The target is a STAS/SEC14 domain-containing protein from Chloroflexota, possibly just one domain of it.

Target sequence: MEDTQQQQTGFSYEMREDGILIYRLANLHRDTVDAFVEFSHEHDIQAYEASMHSRCLLDVSNLSFPTPYAIKRIRESISTSPDGLRESYAVVTPTKPIYTFARGIMSNLPSSKTSSIHLFSSQEDALLWLTDRLQELGD

Starting binder, a nanobody numbered sequentially along its chain: QVQLVESGGGLVQVGGSLRLSCVVSGSFSSPLALGWYRQAPGKRREMVADIFSSGLAIYAGSVKGRFTISRDNAKKTSYLQMNNVKPEDTGVYYCRLFGSQAYWGQGTQVTVSS

Predicted starting complex, target first:
């Protein structure tokens, strides 16, 4: 999977046994950001139409700083998600970039669109939170 | 309970074709994705293709251009058309459903002979 994705874009996904969908960005080139946004938006629509609790993890641990293009596209995706979608969205950033990503992405978005988004410094903690969210919100 | 039943596996000669089918049964919510994965002896299970309810299909690089995944939502069935098969395509092929959790079929053996 990893080698094949490196030949096309820096975006890859993993569908876990427990129903968590992991997105990974190896870079923030425009084609990578566009692939991620288009895929994740389609997933949100499908989850909404199926009345399914969407549990996602975005792994950006290989990235040091977001770009203006990435911030714009990701904010647009968050703002256009279906209002009734039950969602739990964990973002994994390794250290200092957490504050930069959080500030850049969530700035000026209403709390109804961002309350389901939580930031983590490790994938382990993010997955634990997503498991707890299943108990809290159901499938 | 959700059940996935694969069929269509068997022996196929190098360069030949084979079509796998997977029927999903049981009382369950709509799947996000249906997929085909494979495991060769001594190797890890790997993704071959995923198809989403929208019709979007994504392939492993090793099979792109040779394999085609499709789905019939009304019949709750996914298909994997395997063309121009190679020895490295030998393995057990598993159907997968992804939704609130993942489900697997029992697997069907595909053996590519010269």
């Amino acid at each position: 999977m990893e080698d094949t994705q490196q030949q096309q874009t820096g975006f890859s996904y993993e569908m876990r046994e427990d129903g968590i969908l992991i997105y990974r960005l190896a870079n923030l080139h425009r084609d990578t950001v566009d692939a991620f946004v288009e895929f994740s938006h389609e997933h949100d629509i499908q989850a909404y139409e199926a009345s399914m609790h969407s549990r996602c993890l975005l792994d950006v641990s290989n990235l040091s700083f977001p770009t203006p293009y990435a911030i714009k596209r990701i904010r647009e995706s968050i703002s256009t998600s279906p209002d009734g979608l039950r969602e739990s969205y964990a973002v994994v950033t390794p250290t200092k970039p957490i504050y930069t990503f959080a500030r850049g992405i969530m700035s000026n978005l209403p709390s109804s669109k961002t309350s389901s988004i939580h930031l983590f410094s490790s994938q382990e903690d993010a997955l634990l939170w997503l498991t707890d969210r299943l108990q809290e919100l159901g499938d | 309970q959700v059940q996935l039943v694969e069929s269509g596996g068997g022996l196929v000669q190098v360069g030949g074709s084979l079509r796998l089918s997977c029927v999903v049964s049981g009382s369950f919510s709509s799947p996000l994705a249906l997929g085909w994965y494979r495991q060769a002896p001594g190797k890890r299970r790997e993704m071959v293709a995923d198809i989403f309810s929208s019709g979007l299909a994504i392939y492993a690089g090793s099979v792109k251009g040779r394999f085609t995944i499709s789905r019939d939502n009304a019949k709750k069935t996914s298909y994997l058309q395997m063309n121009n098969v190679k020895p490295e395509d030998t393995g057990v092929y598993y159907c997968r459903l992804f939704g609130s959790q993942a489900y697997w079929g029992q697997g069907t053996q595909v053996t590519v002979s010269s």

All structures and binding outcomes here are computational predictions, and none has been measured.

## Design 1: S30->P

The starting binder is our baseline, and its S30, in CDR1, has no steady contact with the target. Does S30->P disrupt the association?

Yes, the prediction is a severe disruption. The proline only grazes the target's A50, which does little to explain the loss. Its ring may restrict the backbone in a way that suits this part of CDR1 poorly.

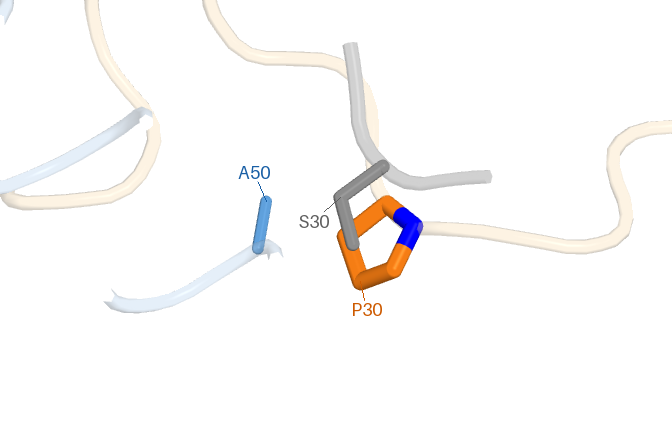
S30->P beside the target's A50, with the old side chain in gray, the new one in orange and target residues in blue. These views use one predicted model apiece and draw its polar contacts as dashes; the description keeps to bonds found in a majority of the models.

## Design 2: D50->A

The binder's D50, in CDR2, hydrogen-bonds to Y13 and rests against M15, both on a target strand. Before D50->A goes on an order sheet, should we expect it to hurt binding?

Yes, predicted binding suffers badly, and no reliable binding arrangement emerges. Alanine has no side-chain oxygen to accept a hydrogen bond, so the link to Y13 probably helps anchor the binder.

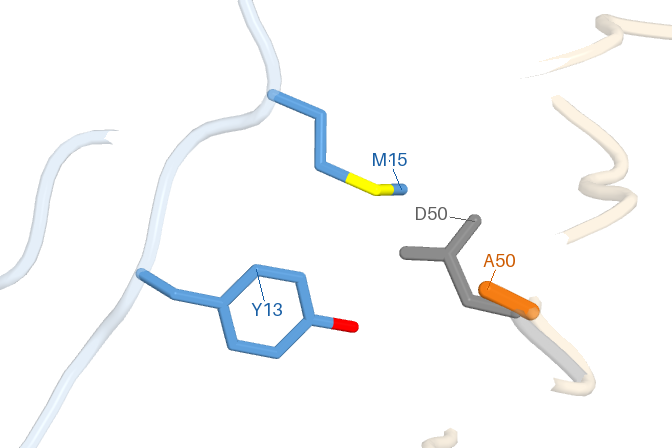
D50->A, overlaid on the baseline's pose, with the target's Y13 and M15.

## Design 3: S53->T

Also in CDR2, the binder's S53 hydrogen-bonds to Q46 on a target helix. Say we engineer in S53->T: gain, loss or no real change?

No real change is predicted, and the baseline stays. Threonine lies against Q46 without the hydrogen bond. That bond appears dispensable when some packing takes its place.

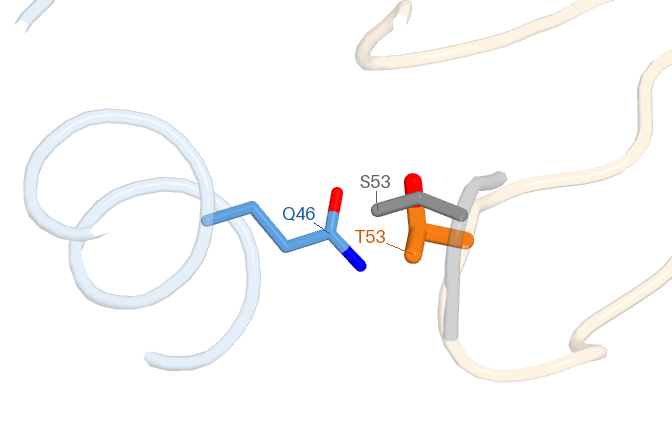
S53->T next to the target's Q46.

## Design 4: F98->I/A102->S

In the binder's CDR3, F98 sits against the target's M15, G19 and L21, while A102 contacts the target's E17 and forms a backbone-to-backbone hydrogen bond with it. If the binder carried F98->I/A102->S, would it bind more strongly?

No, it is predicted to bind far more weakly, with no dependable placement on the target. Branched isoleucine may fit poorly where a flat ring lay, but this pair cannot tell us which mutation is responsible.

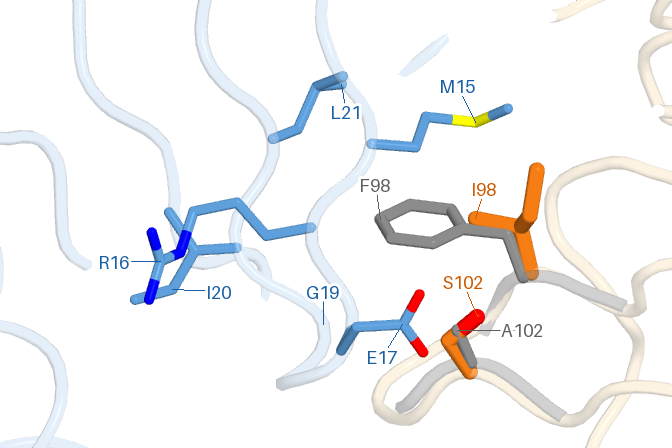
F98->I/A102->S, overlaid on the baseline's pose, with the target's M15, R16, E17, G19, I20 and L21.

## Design 5: R96->H

The binder's R96, in CDR3, lies along the target's M15, hydrogen-bonds to its backbone and forms a salt bridge with the target's E17. Does R96->H disrupt the association?

Yes, the modelled association is much weaker. The binder docks differently, with histidine only brushing the target's Y13. Shorter and mostly uncharged, histidine probably cannot reproduce arginine's reach and hydrogen bonding.

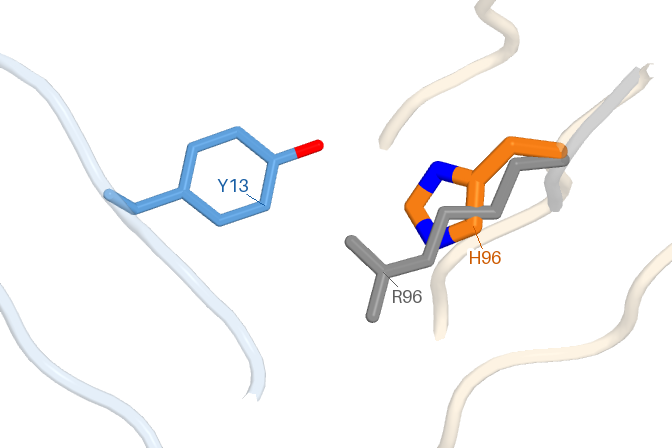
R96->H near the target's Y13, with the baseline overlaid on the variant's pose.

## Design 6: G99->M

The binder's G99, in CDR3, makes only faint contact with the target's G19 and M52. Would you expect G99->M to hurt binding?

It does, heavily, in the prediction. The binder takes a different position, where methionine just skims the target's H43 and Q46. Glycine may matter for its small size or for the backbone angles it allows, neither of which requires much contact.

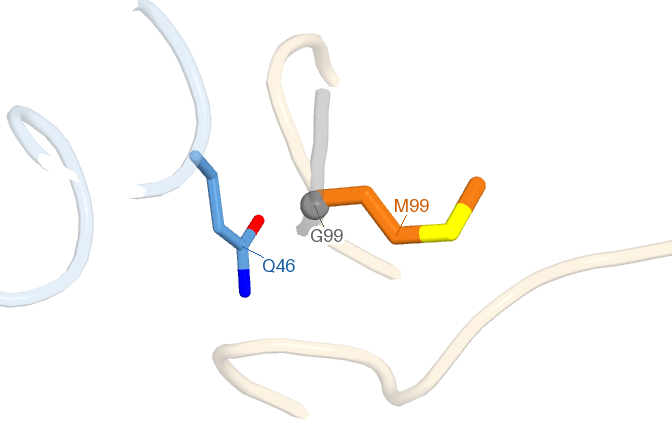
G99->M near the target's Q46, with the baseline overlaid on the variant's pose.

## Design 7: G99->N

Say we put in G99->N, replacing that same glycine beside the target's G19 and M52 with a small polar residue. Gain, loss or no real change?

A loss is predicted, though a milder one than with methionine. The docking changes again, and asparagine only grazes the target's Q46. Asparagine tolerates some of the backbone angles that glycine favors, which could explain the smaller penalty.

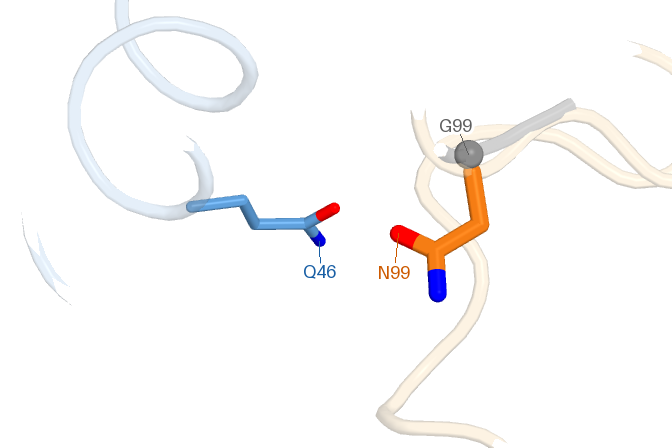
G99->N near the target's Q46, with the baseline overlaid on the variant's pose.

## Design 8: G99->P

G99->P exchanges the binder's flexible glycine, with its light touch on the target's G19 and M52, for the most constrained residue. Would binding get stronger?

No, computed binding falls sharply, and the complex has no convincing arrangement. Proline restricts the backbone and removes its amide hydrogen, so it may prevent the turn that CDR3 needs here.

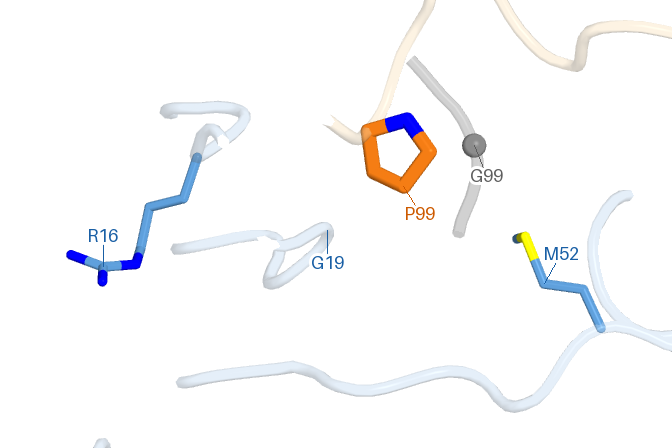
G99->P, overlaid on the baseline's pose, with the target's R16, G19 and M52.

## Design 9: G99->L/A102->S

This design changes both the binder's G99, at the edge of the target's G19 and M52, and its A102, whose backbone bonds to the target's E17. Does G99->L/A102->S disrupt the association?

Yes, the predicted association is clearly weaker. The binder sits differently, and neither new residue keeps a steady hold on the target. Losing glycine is a plausible cause given the earlier designs, although the pair does not separate the two effects.

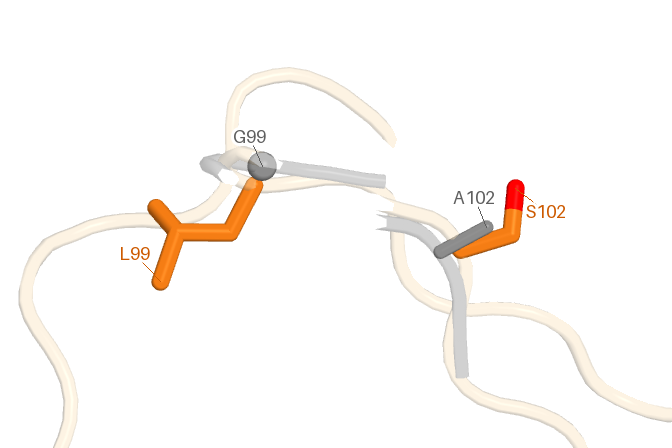
G99->L/A102->S, with the baseline overlaid on the variant's pose and no target residue close enough to draw.

## Design 10: F98->T

The binder's F98 covers the target's M15, G19 and L21. Before ordering F98->T, should we expect it to hurt binding?

Yes, modelled binding suffers greatly, and the binder finds no well-defined position. Small, polar threonine probably cannot cover this hydrophobic patch, where the target's glycine leaves room for a broad ring.

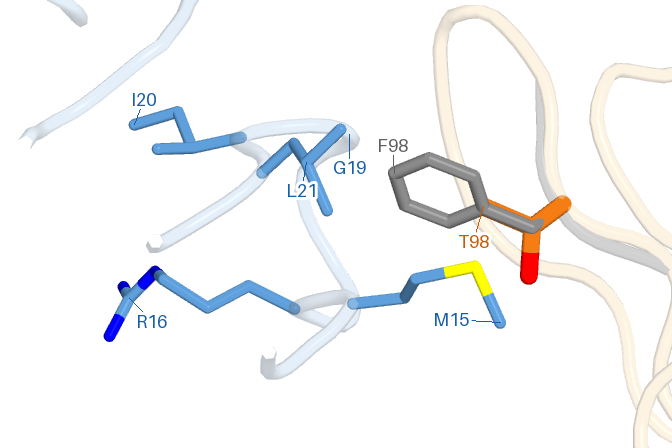
F98->T, overlaid on the baseline's pose, with the target's M15, R16, G19, I20 and L21.

## Design 11: G99->L

Say we make G99->L alone, changing the binder's glycine near the target's G19 and M52 while keeping A102. Gain, loss or no real change?

A large loss is predicted. The binder docks differently, and leucine has no lasting target contact. Leucine is therefore enough to do the damage, and the contacts do not explain why adding A102->S gave a smaller loss. All four replacements for G99 fare worse, suggesting that the loop needs glycine's compactness or freedom.

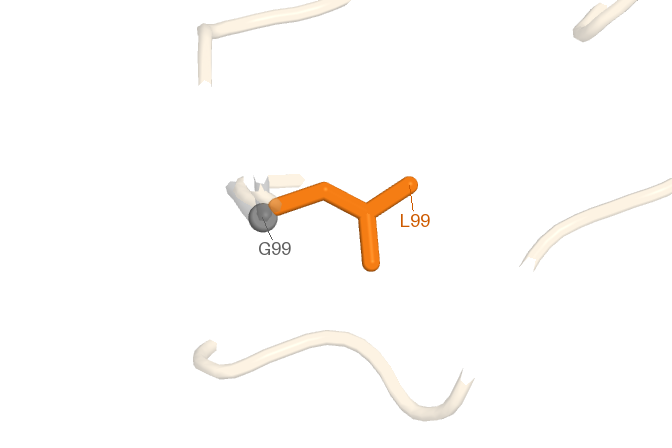
G99->L, with the baseline overlaid on the variant's pose and no target residue close enough to draw.

## Design 12: A33->P/S53->P

The binder's A33, in CDR1, rests on the target's M15, and its S53, in CDR2, hydrogen-bonds to the target's Q46. If the binder carried A33->P/S53->P, would binding get stronger?

Yes, it is predicted to get stronger, and both mutations enter the baseline. P33 lightly touches the target's M15 and Q46, and P53 presses against Q46. The binder's S30 also gains contact with the target's E49 and A50. Meanwhile, the binder's L32 loses its packing on Q46, S54 its packing on E42, and R96 its salt bridge to E17.

With contacts both gained and lost, the benefit may come from stiffening the loops in a suitable shape. Neither proline can be credited individually.

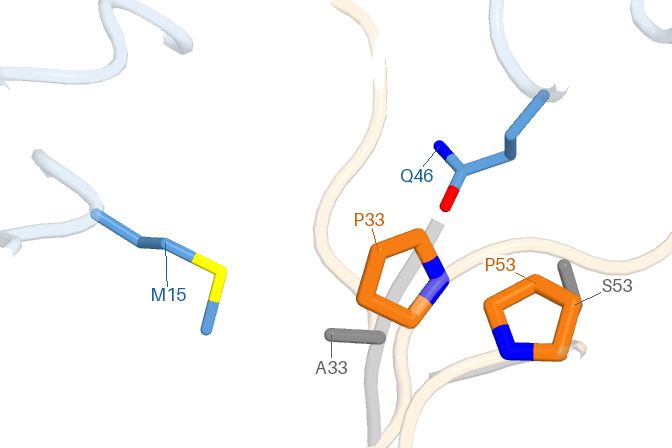
A33->P/S53->P with the target's M15 and Q46.

## Design 13: L56->F

In the new baseline, the binder's L56, in CDR2, leans on F39 of the target helix. Does L56->F disrupt the association?

No, the prediction is that association is promoted, so F56 is carried forward. The ring spans the target's E38, F39 and E42. Nearby, the binder's F52 gives up packing on Y13 and gains it on E42 and H43, while D50 now packs against Y13 and S30 loses its packing on E49. The broader side chain likely covers more of the helix, including the nonpolar stems of its glutamates.

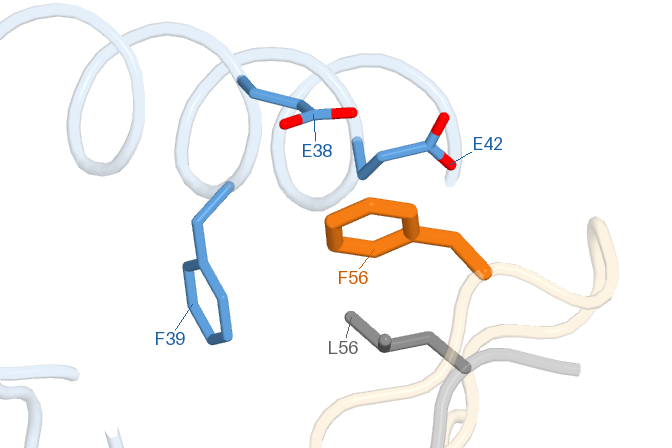
L56->F with the target's E38, F39 and E42.

## Design 14: F98->T

The baseline now carries P33, P53 and F56, and its F98 still sits on the target's M15, G19 and L21. Should we expect F98->T to hurt binding in this setting?

Yes, predicted binding again suffers badly. The binder shifts, threonine retains only M15 of the three partners, and the binder's P33 loses its packing on the target's Q46. The gains in the other loops apparently cannot make up for uncovering this patch.

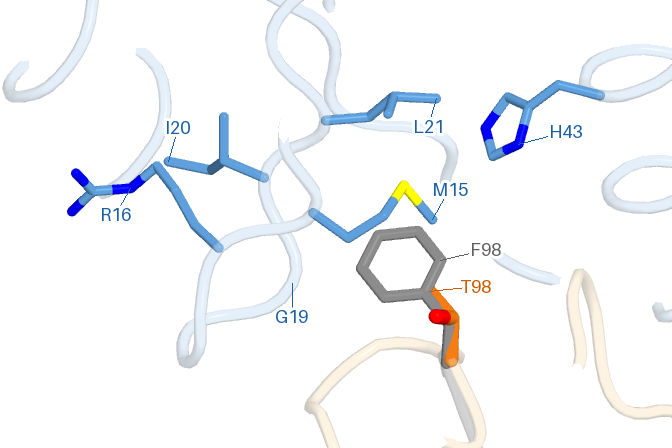
F98->T with the target's M15, R16, G19, I20, L21 and H43.

## Design 15: S100->L

The binder's S100, in CDR3, touches D139, the last residue of the target sequence. Say we engineer in S100->L: gain, loss or no real change?

The prediction shows no real change, so serine stays. Leucine keeps the D139 contact and also reaches the target's M52. This spot probably lies at the rim of the interface, where extra contact earns little.

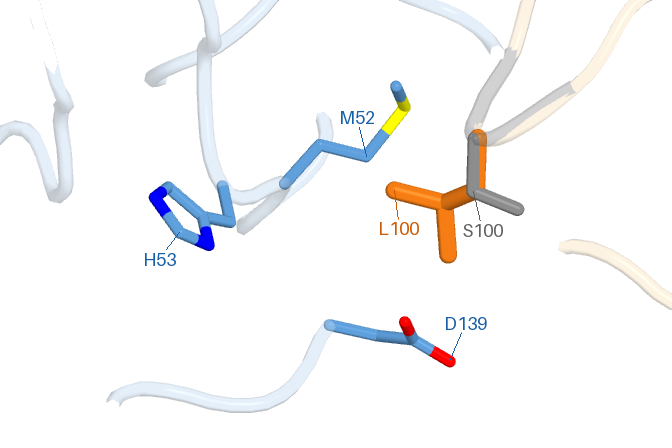
S100->L with the target's M52, H53 and D139.

## Design 16: I58->Y

The binder's I58, in CDR2, nestles against the target's Y13 and F39. If the binder carried I58->Y, would binding get stronger?

Yes, modelled binding strengthens, and Y58 joins the baseline. Tyrosine keeps both partners and adds the target's F11. Its ring likely suits this aromatic cluster, where strand meets helix, better than the shorter isoleucine does.

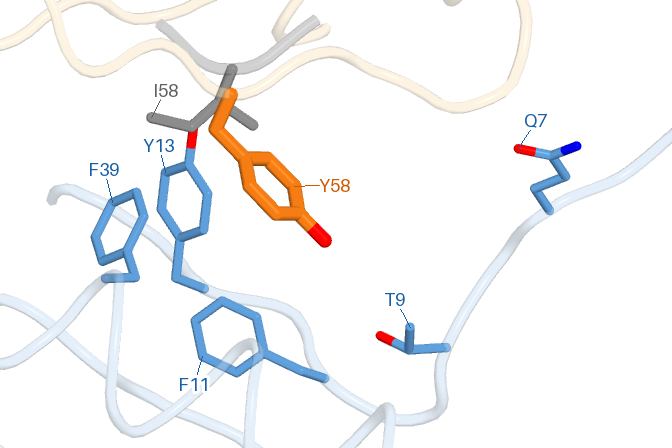
I58->Y with the target's Q7, T9, F11, Y13 and F39.

## Design 17: F52->L/F98->Y

The binder's F52, in CDR2, now lies along the target's F39, E42, H43 and Q46, while F98 covers the target's M15, G19 and L21. Does F52->L/F98->Y disrupt the association?

Yes, the predicted disruption is severe, leaving no trustworthy binding arrangement, and the baseline stands. Leucine may cover too little of the helix, or tyrosine's hydroxyl may crowd the hydrophobic patch. Either or both could be responsible.

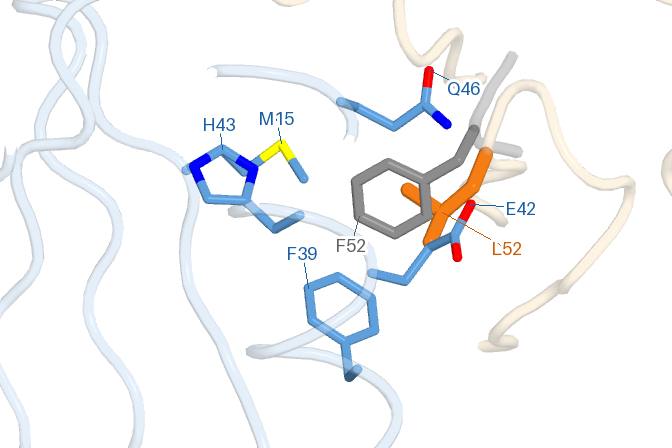
The F52->L mutation with the target's M15, F39, E42, H43 and Q46.

## What this target wants

The best binder is design 16, carrying A33->P/S53->P/L56->F/I58->Y. It has a confidently modelled interface and is predicted to bind far better than the starting nanobody.

Final sequence: QVQLVESGGGLVQVGGSLRLSCVVSGSFSSPLPLGWYRQAPGKRREMVADIFPSGFAYYAGSVKGRFTISRDNAKKTSYLQMNNVKPEDTGVYYCRLFGSQAYWGQGTQVTVSS

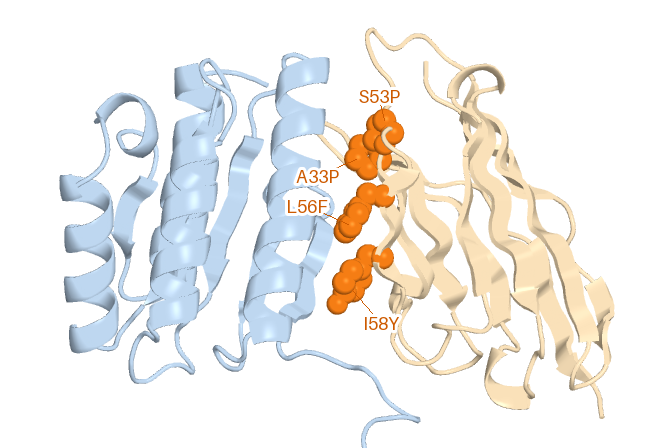
The whole final complex, with the target in pale blue, the binder in pale orange and side chains that differ from the start as orange spheres.

The predictions favor aromatic coverage of the target's helix and neighboring strand. The binder's F52 and F56 lie along the helix around F39, Y58 meets the cluster of F11, Y13 and F39, and F98 covers M15, G19 and L21. Enlarging binder positions 56 and 58 to rings helps, while every design that replaces F98 fares much worse.

They also favor keeping the polar anchors: the binder's D50 bonded to the target's Y13, and R96 bonded to the backbone of M15. The salt bridge from R96 appears expendable, since the improved binder lacks it. The target's E17 is still held by the binder's A102 backbone and W104, though neither is tested alone.

For loop shape, the predictions favor prolines at binder positions 33 and 53 as a pair, and glycine at 99. Position 100 accepts serine or leucine about equally. The changes to avoid are proline at 30, replacing G99, shortening the anchors at 50 and 96, and trading F98 for a small polar side chain.